The target was anthranilate synthase component II.

Target sequence: MLLIIDNYDSFTYNLVQYFQSLNQKVAVFKNDEIQIDTIRQSAPQYLVISPGPNSPDESGISIEVIKEFHKHIPILGICLGHQCIAQAFGGKIIPAPEIMHGKTSEITHHYQGLFTGIPNHFQATRYHSLAVDIMSLPNCFSIDAWADDTIMAISHRQFPLFGLQFHPEAILSQFGLQILENFLRYETQTSI

Starting minibinder sequence: MLSKKEREGLREIARIILRGNSRGKTDEEIAREMKKADPDAYKILVRAAEDKNAEQGVREVVVHLADRIFGGEEKFYRLLKKVLNQ

A model of the two together, with the target as the first chain:
């Protein structure tokens, strides 16, 4: 039902538990243990690209999955997955102004995309040394959230393709479950 | 085409915008900080807000920031030009 591409994230289990609590049947595959045709044959209703180490250049099948399925299947990318989404469309990933190792930040948003009905100025956990470069963010994306000087969320203007730089699945992140529930309101586009 | 130094200056200006908004600064306070931090990059941004044929990377930054933070390109341009003349 919901398929997670696991970029070898230490905390993939938390993400799985959150989606299971939202009544999703979750399948998990490492970024080097599944092929596009296998994903297509399984016909998932949702695709999720997990956090992970390194950069989008070391994300296995993640960018290919985004490019192949974003027009038909809702896709959510978290941390590394968010960066993969931007890079899939030509965005550059650069060093973040401040390296974050499990600290929380106040998230400011514009009540769009996954932030519908979410209070502004909420706390969320960040684990990243890299960020999307605003100077190269493709025009097919909107900036939906930020924290201080860093983009925290993007969405595609036409398709249900969303990136979150922060970790909604972390216990110290406020409204994480509601944000994931907002993602699940989008549907697979299998017919005109 | 923008030099590496010009692109870095515009990136810092964009960071000032995001940070100032996150901290509840007024639009005019943000624009004054942008101009002070990098006057040359500020002028590039003013030209890109005025001229839709400006360098595409700069235009995209203008559109992203104007729509989400400043209430549209016209409001953004008027703000930037007002502070430019101070």
């Amino acid at each position: 039902m919901l398929l997670i591409i696991d970029n070898y994230d230490s905390f993939t289990y938390n993400l799985v538990q959150y989606f299971q609590s939202l009544n999703q049947k979750v399948a998990v595959f490492k970024n080097d243990e599944i092929q596009i045709d296998t994903i297509r044959q399984s016909a998932p209703q949702y695709l999720v690209i997990s956090p992970g180490p390194n950069s989008p250049d070391e994300s296995g099948i993640s960018i290919e999955v985004i490019k192949e399925f974003h027009k038909h299947i809702p896709i959510l990318g978290i941390c590394l997955g968010h960066q993969c989404i931007a890079q899939a469309f030509g965005g550059k990933i650069i060093p973040a102004p401040e390296i974050m190792h499990g600290k929380t930040s106040e998230i400011t948003h514009h009540y769009q995309g996954l932030f519908t009905g979410i209070p502004n100025h909420f706390q969320a956990t960040r684990y990243h040394s890299l960020a999307v470069d605003i100077m190269s963010l493709p025009n097919c994306f909107s900036i939906d959230a930020w924290a201080d000087d860093t983009i925290m969320a993007i969405s595609h203007r036409q398709f249900p393709l969303f990136g979150l730089q922060f970790h909604p699945e972390a216990i110290l992140s406020q409204f994480g479950l509601q944000i994931l529930e907002n993602f699940l309101r989008y549907e697979t586009q299998t017919s005109i | 085409m923008l030099s590496k130094k010009e692109r870095e200056g515009l990136r810092e200006i964009a960071r000032i915008i995001l940070r100032g908004n996150s901290r509840g600064k007024t639009d005019e306070e943000i624009a004054r900080e942008m101009k002070k931090a990098d006057p040359d990059a500020y002028k590039i941004l003013v030209r890109a807000a005025e001229d839709k044929n400006a360098e595409q990377g700069v235009r995209e930054v203008v559109v992203h920031l104007a729509d989400r933070i400043f209430g549209g390109e016209e409001k953004f341009y008027r703000l930037l030009k007002k502070v430019l003349n101070q």

All structures and binding effects described here were computed, and confirming them would take experiments.

## Mutant 1: position 7

R to E at position 7 left predicted affinity about level with the starting design, which remained the current lead. This helix 1 arginine had only grazed target M135. Glutamate put a negative charge near the target's acidic D133, at no evident cost.

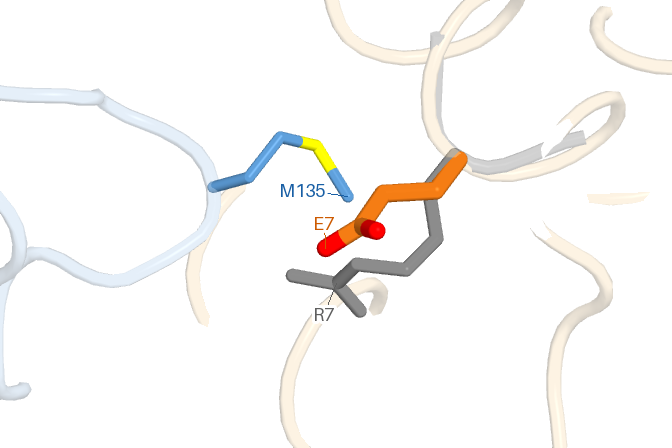
R to E at position 7 beside target M135, with the old side chain gray, the new one orange and the target blue. Dashes in these pictures mark polar contacts in a single prediction; a bond that most other predictions lack is treated as absent in the text.

## Mutant 2: position 18

Computationally, the binder carrying L to H at position 18 bound far less favorably than the current lead. The helix 1 leucine had rested against target W146 and D149. The mutant could not be placed reliably, so a poor fit for the polar ring was only an inference.

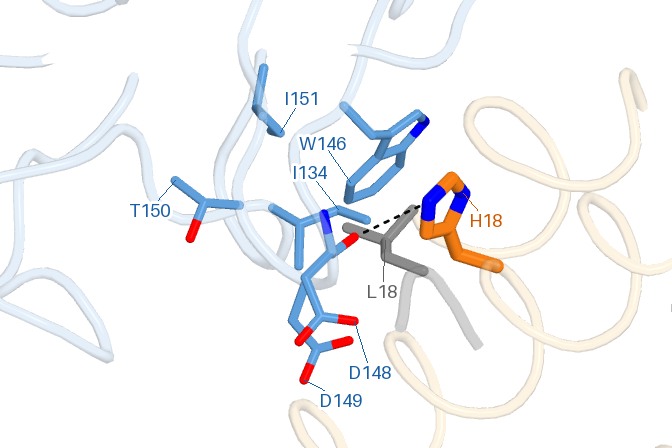
L to H at position 18, with target W146, D149 and neighbors.

## Mutant 3: position 60

E to N at position 60 was predicted to be strongly affinity-enhancing, and this mutant became the current lead. On helix 4, glutamate had lain against target N139. Asparagine instead touched target M135 and hydrogen-bonded to its backbone, while binder H64 gained contact with target I134. A neutral amide can donate a hydrogen bond where a carboxylate cannot, which may have suited this loop.

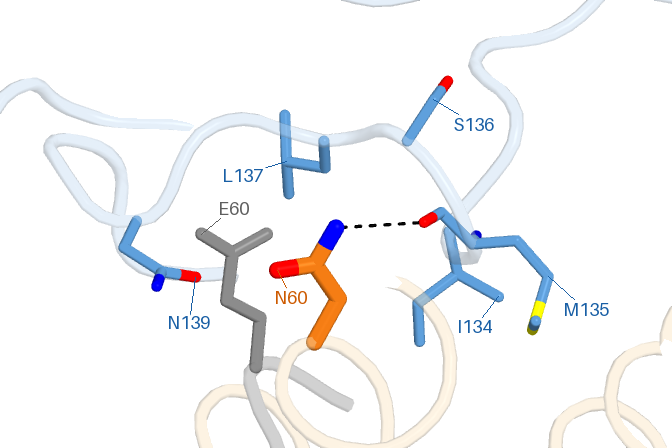
E to N at position 60, with target loop residues including M135 and N139.

## Mutant 4: position 11

Against the current lead, R to Y at position 11 came out far worse in predicted binding. Tyrosine kept this helix 1 site in contact with target D133 and M135, but replaced the salt bridge to D133 with a hydrogen bond. The lost charge probably mattered, although binder S22 also lost its bond to the backbone of target D148.

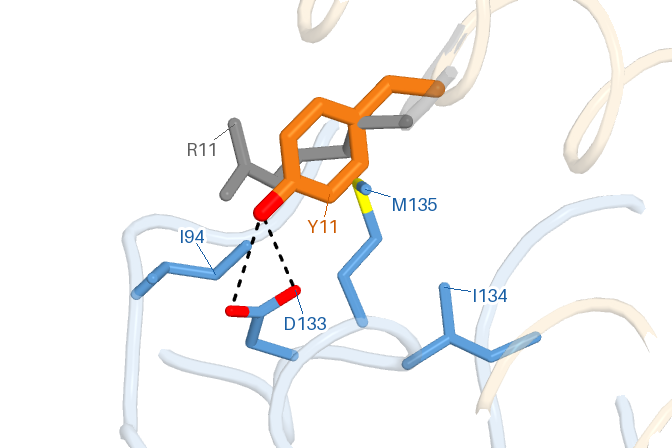
R to Y at position 11, with target I94, D133, I134 and M135.

## Mutant 5: position 69

I to Y at position 69 sent predicted affinity sharply down from the current lead. Both side chains reached target W146 from helix 4, but in the mutant, binder N21 no longer hydrogen-bonded to that tryptophan. The larger ring may have disturbed the fit around it.

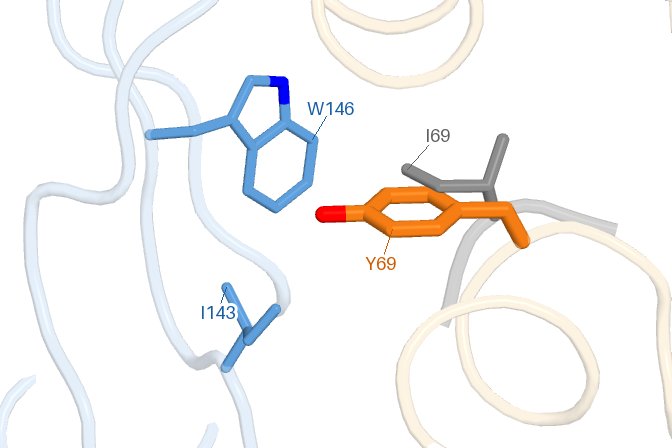
I to Y at position 69, with target I143 and W146.

## Mutant 6: position 21

In the model, the binder carrying N to F at position 21 bound much less favorably than the current lead. The helix 1 asparagine had both touched target W146 and hydrogen-bonded to it. Phenylalanine kept the contact and added one with target H110, which apparently could not make up for the missing bond.

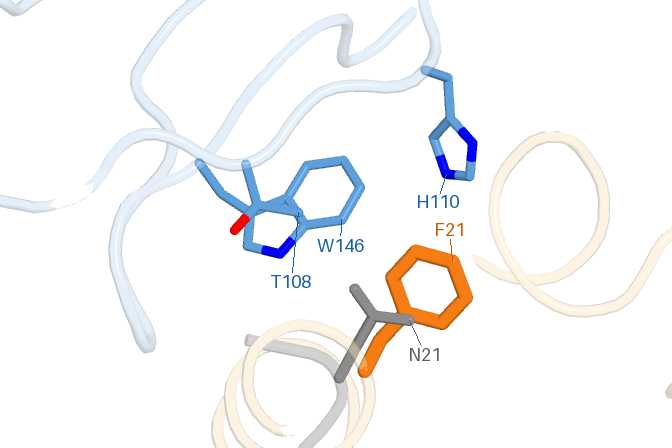
N to F at position 21, with target T108, H110 and W146.

## Mutant 7: position 18

The prediction classed L to Q at position 18 as strongly affinity-reducing relative to the current lead. Glutamine added hydrogen bonds to target W146 and the D148 backbone, but binder N21 and R19 lost theirs to those same partners. As with histidine, a polar group seemed a poor substitute for leucine's nonpolar packing.

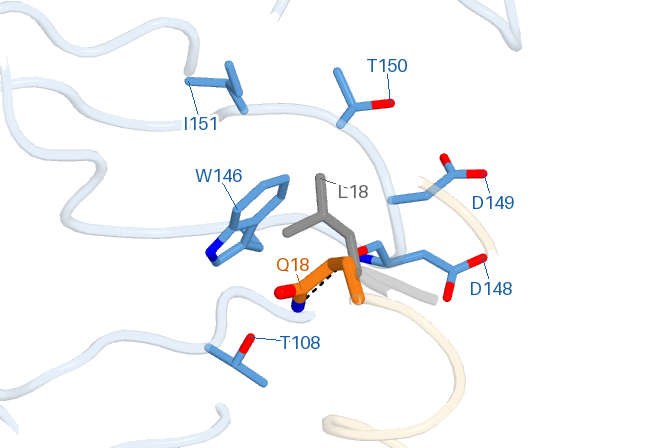
L to Q at position 18, with target W146, D148, D149 and neighbors.

## Mutant 8: position 64

H to L at position 64 was computed to be roughly equivalent to the current lead and was not kept. The helix 4 histidine had contacted target I134, L137 and I143 and bonded to the L137 backbone, whereas leucine retained only I143. New hydrogen bonds from binder Q56 and N60 to the target loop's backbone may have compensated.

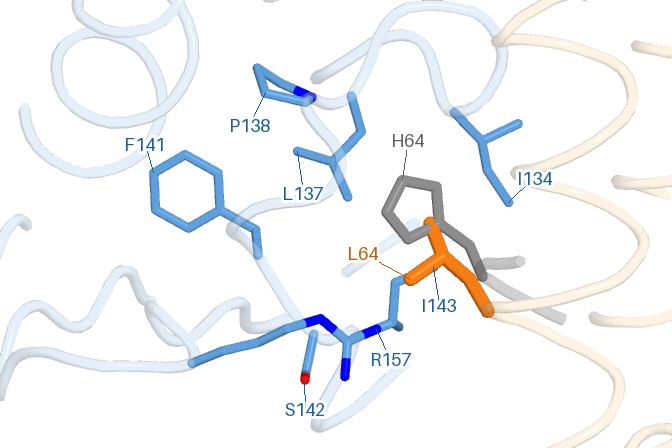
H to L at position 64, with target I134, L137, I143 and neighbors.

## Mutant 9: position 23

With R to Y at position 23, predicted affinity was essentially flat, and the current lead stood. A salt bridge from helix 1 to target D148 became a hydrogen bond, suggesting that a neutral polar contact was enough here.

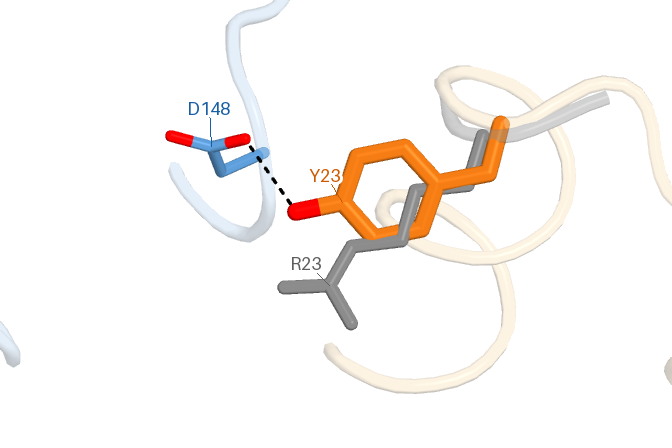
R to Y at position 23, with target D148.

## Mutant 10: position 13

Computationally, the binder carrying I to L at position 13 bound more favorably than the current lead, and replaced it. Neither residue made steady contact with the target, so the contacts did not explain the gain. Leucine's greater preference for helices might have steadied helix 1.

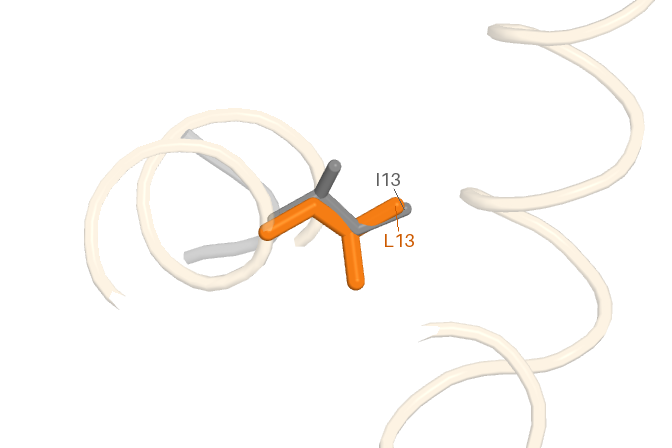
I to L at position 13, with no target residue near enough to draw.

## Mutant 11: position 68

R to A at position 68 was predicted to be affinity-enhancing and was carried into the current lead. The helix 4 arginine had a salt bridge to target D144 and hydrogen bonds to target H110 and the I143 backbone. Alanine kept only a contact with target W146. Elsewhere, binder L18 and V61 gained contacts with target T150 and M135, respectively, and binder N60 moved from M135 to N139. This resettling may have outweighed the lost bonds.

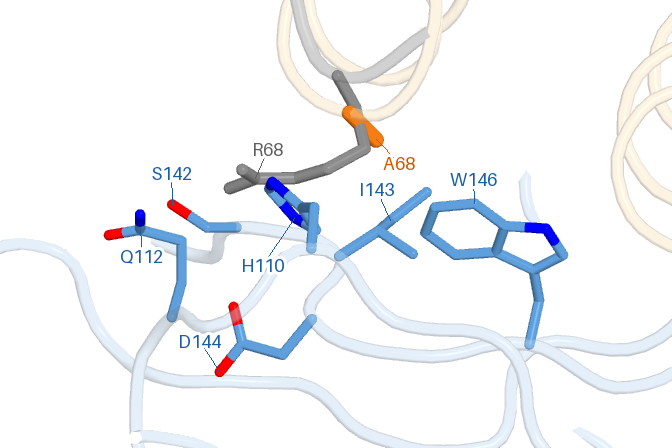
R to A at position 68, with target residues including H110, D144 and W146.

## Mutant 12: position 21

Set against the current lead, N to Y at position 21 gave far worse predicted binding. Tyrosine lay against target T108 and W146 but lacked asparagine's hydrogen bond to W146, and new bonds from binder L18 and S22 did not rescue it. Together with phenylalanine, this suggested a site suited to a small polar residue.

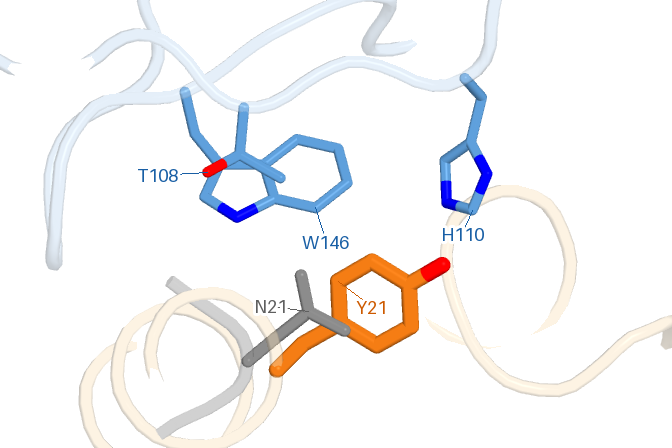
N to Y at position 21, with target T108, H110 and W146.

## Mutant 13: position 7

R to F at position 7 brought predicted affinity down from the current lead. Phenylalanine settled against target M135, which arginine had only brushed. Nothing in that added contact accounted for the decline.

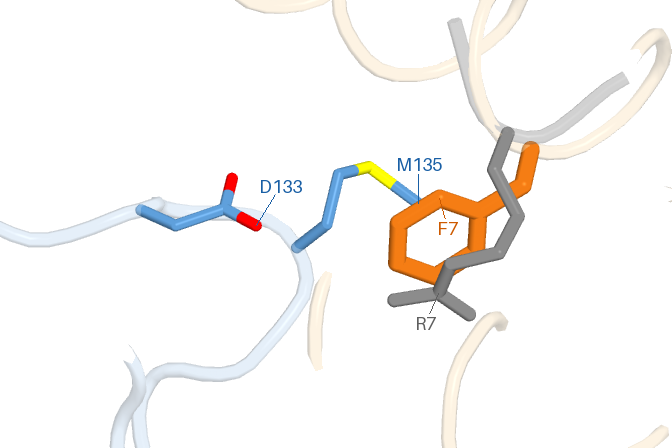
R to F at position 7, with target D133 and M135.

## Mutant 14: position 18

Modelled on the updated background, the binder carrying L to H at position 18 again bound far less favorably than the current lead. Leucine by then contacted target T150 as well as W146 and D149. Histidine once more yielded no reliable arrangement, consistent with a preference for a nonpolar side chain.

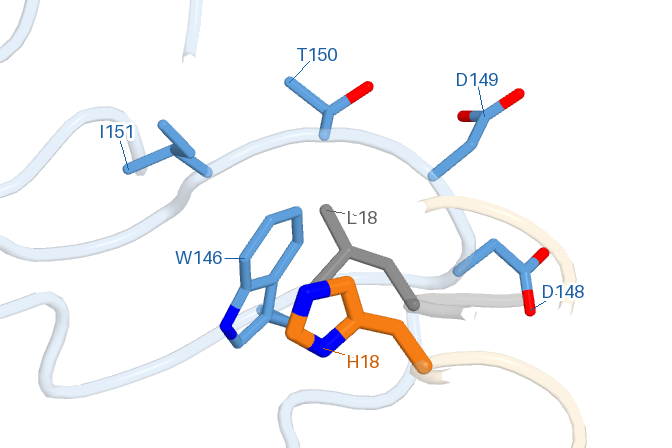
L to H at position 18, with target W146, D149, T150 and neighbors.

## Mutant 15: position 15

The prediction classed R to L at position 15 as affinity-reducing relative to the current lead. From helix 1, arginine had spanned target P97 and D149. Leucine reached only D149, and binder L18 lost contact with target T150, so side-chain length may have mattered.

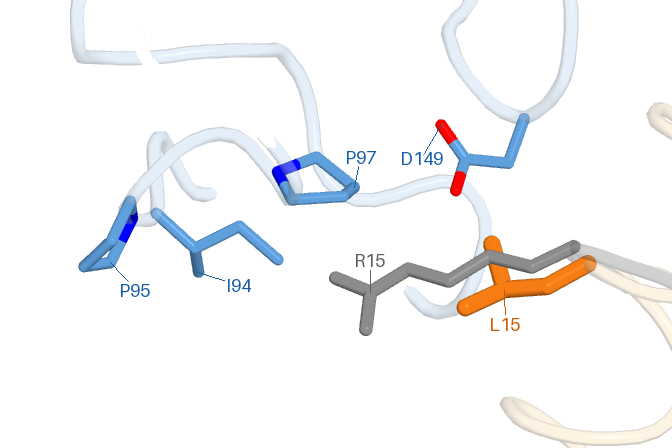
R to L at position 15, with target I94, P95, P97 and D149.

## Mutant 16: position 60

Compared with the current lead, N to H at position 60 was far worse in predicted binding. Histidine gave up asparagine's hydrogen bond to target N139, lying along target M135, S136 and L137 and bonding to the L137 backbone. Binder H64 lost its bond to the backbone of target P138. The ring may have been too bulky to share this loop well with H64.

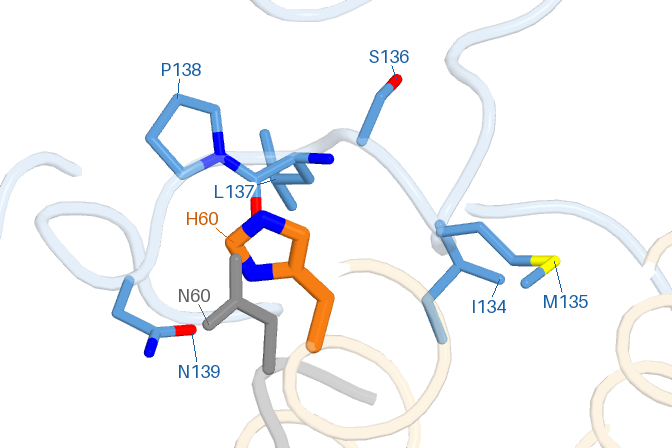
N to H at position 60, with target residues I134 through N139.

## What the predictions favored

The best design carried E to N at position 60, I to L at position 13 and R to A at position 68, and was predicted to bind far better than the start.

Final sequence: MLSKKEREGLRELARIILRGNSRGKTDEEIAREMKKADPDAYKILVRAAEDKNAEQGVRNVVVHLADAIFGGEEKFYRLLKKVLNQ

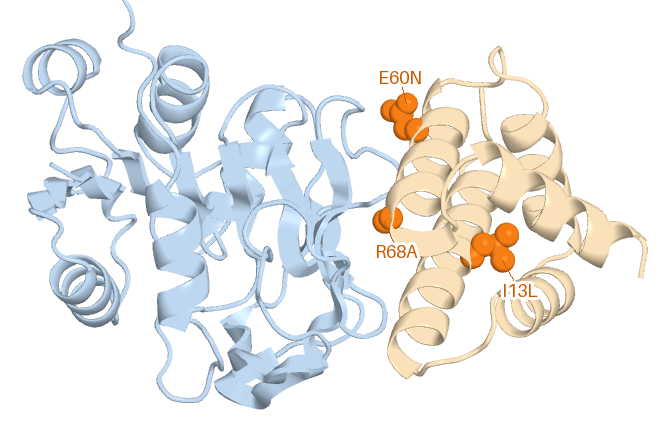
The final complex, with the target pale blue, the binder pale orange and side chains that differ from the start as orange spheres.

The predictions favored a close fit around target W146, with nonpolar leucine at binder position 18, hydrogen-bonding asparagine at 21 and aliphatic isoleucine at 69. They also favored arginine at 11 to pair with target D133, and its long reach at 15 to span target P97 and D149. Along the target loop from I134 to N139, a small neutral amide did best at binder position 60. Alanine was preferred to arginine at 68, and leucine to isoleucine at 13.

Binder positions 23 and 64 each tolerated the one replacement tried, and position 7 accepted glutamate but fared worse with phenylalanine. The edits most worth avoiding, by these predictions, were polar residues at 18, aromatic rings at 11, 21 or 69, and glutamate or histidine at 60, even where they offered new contacts.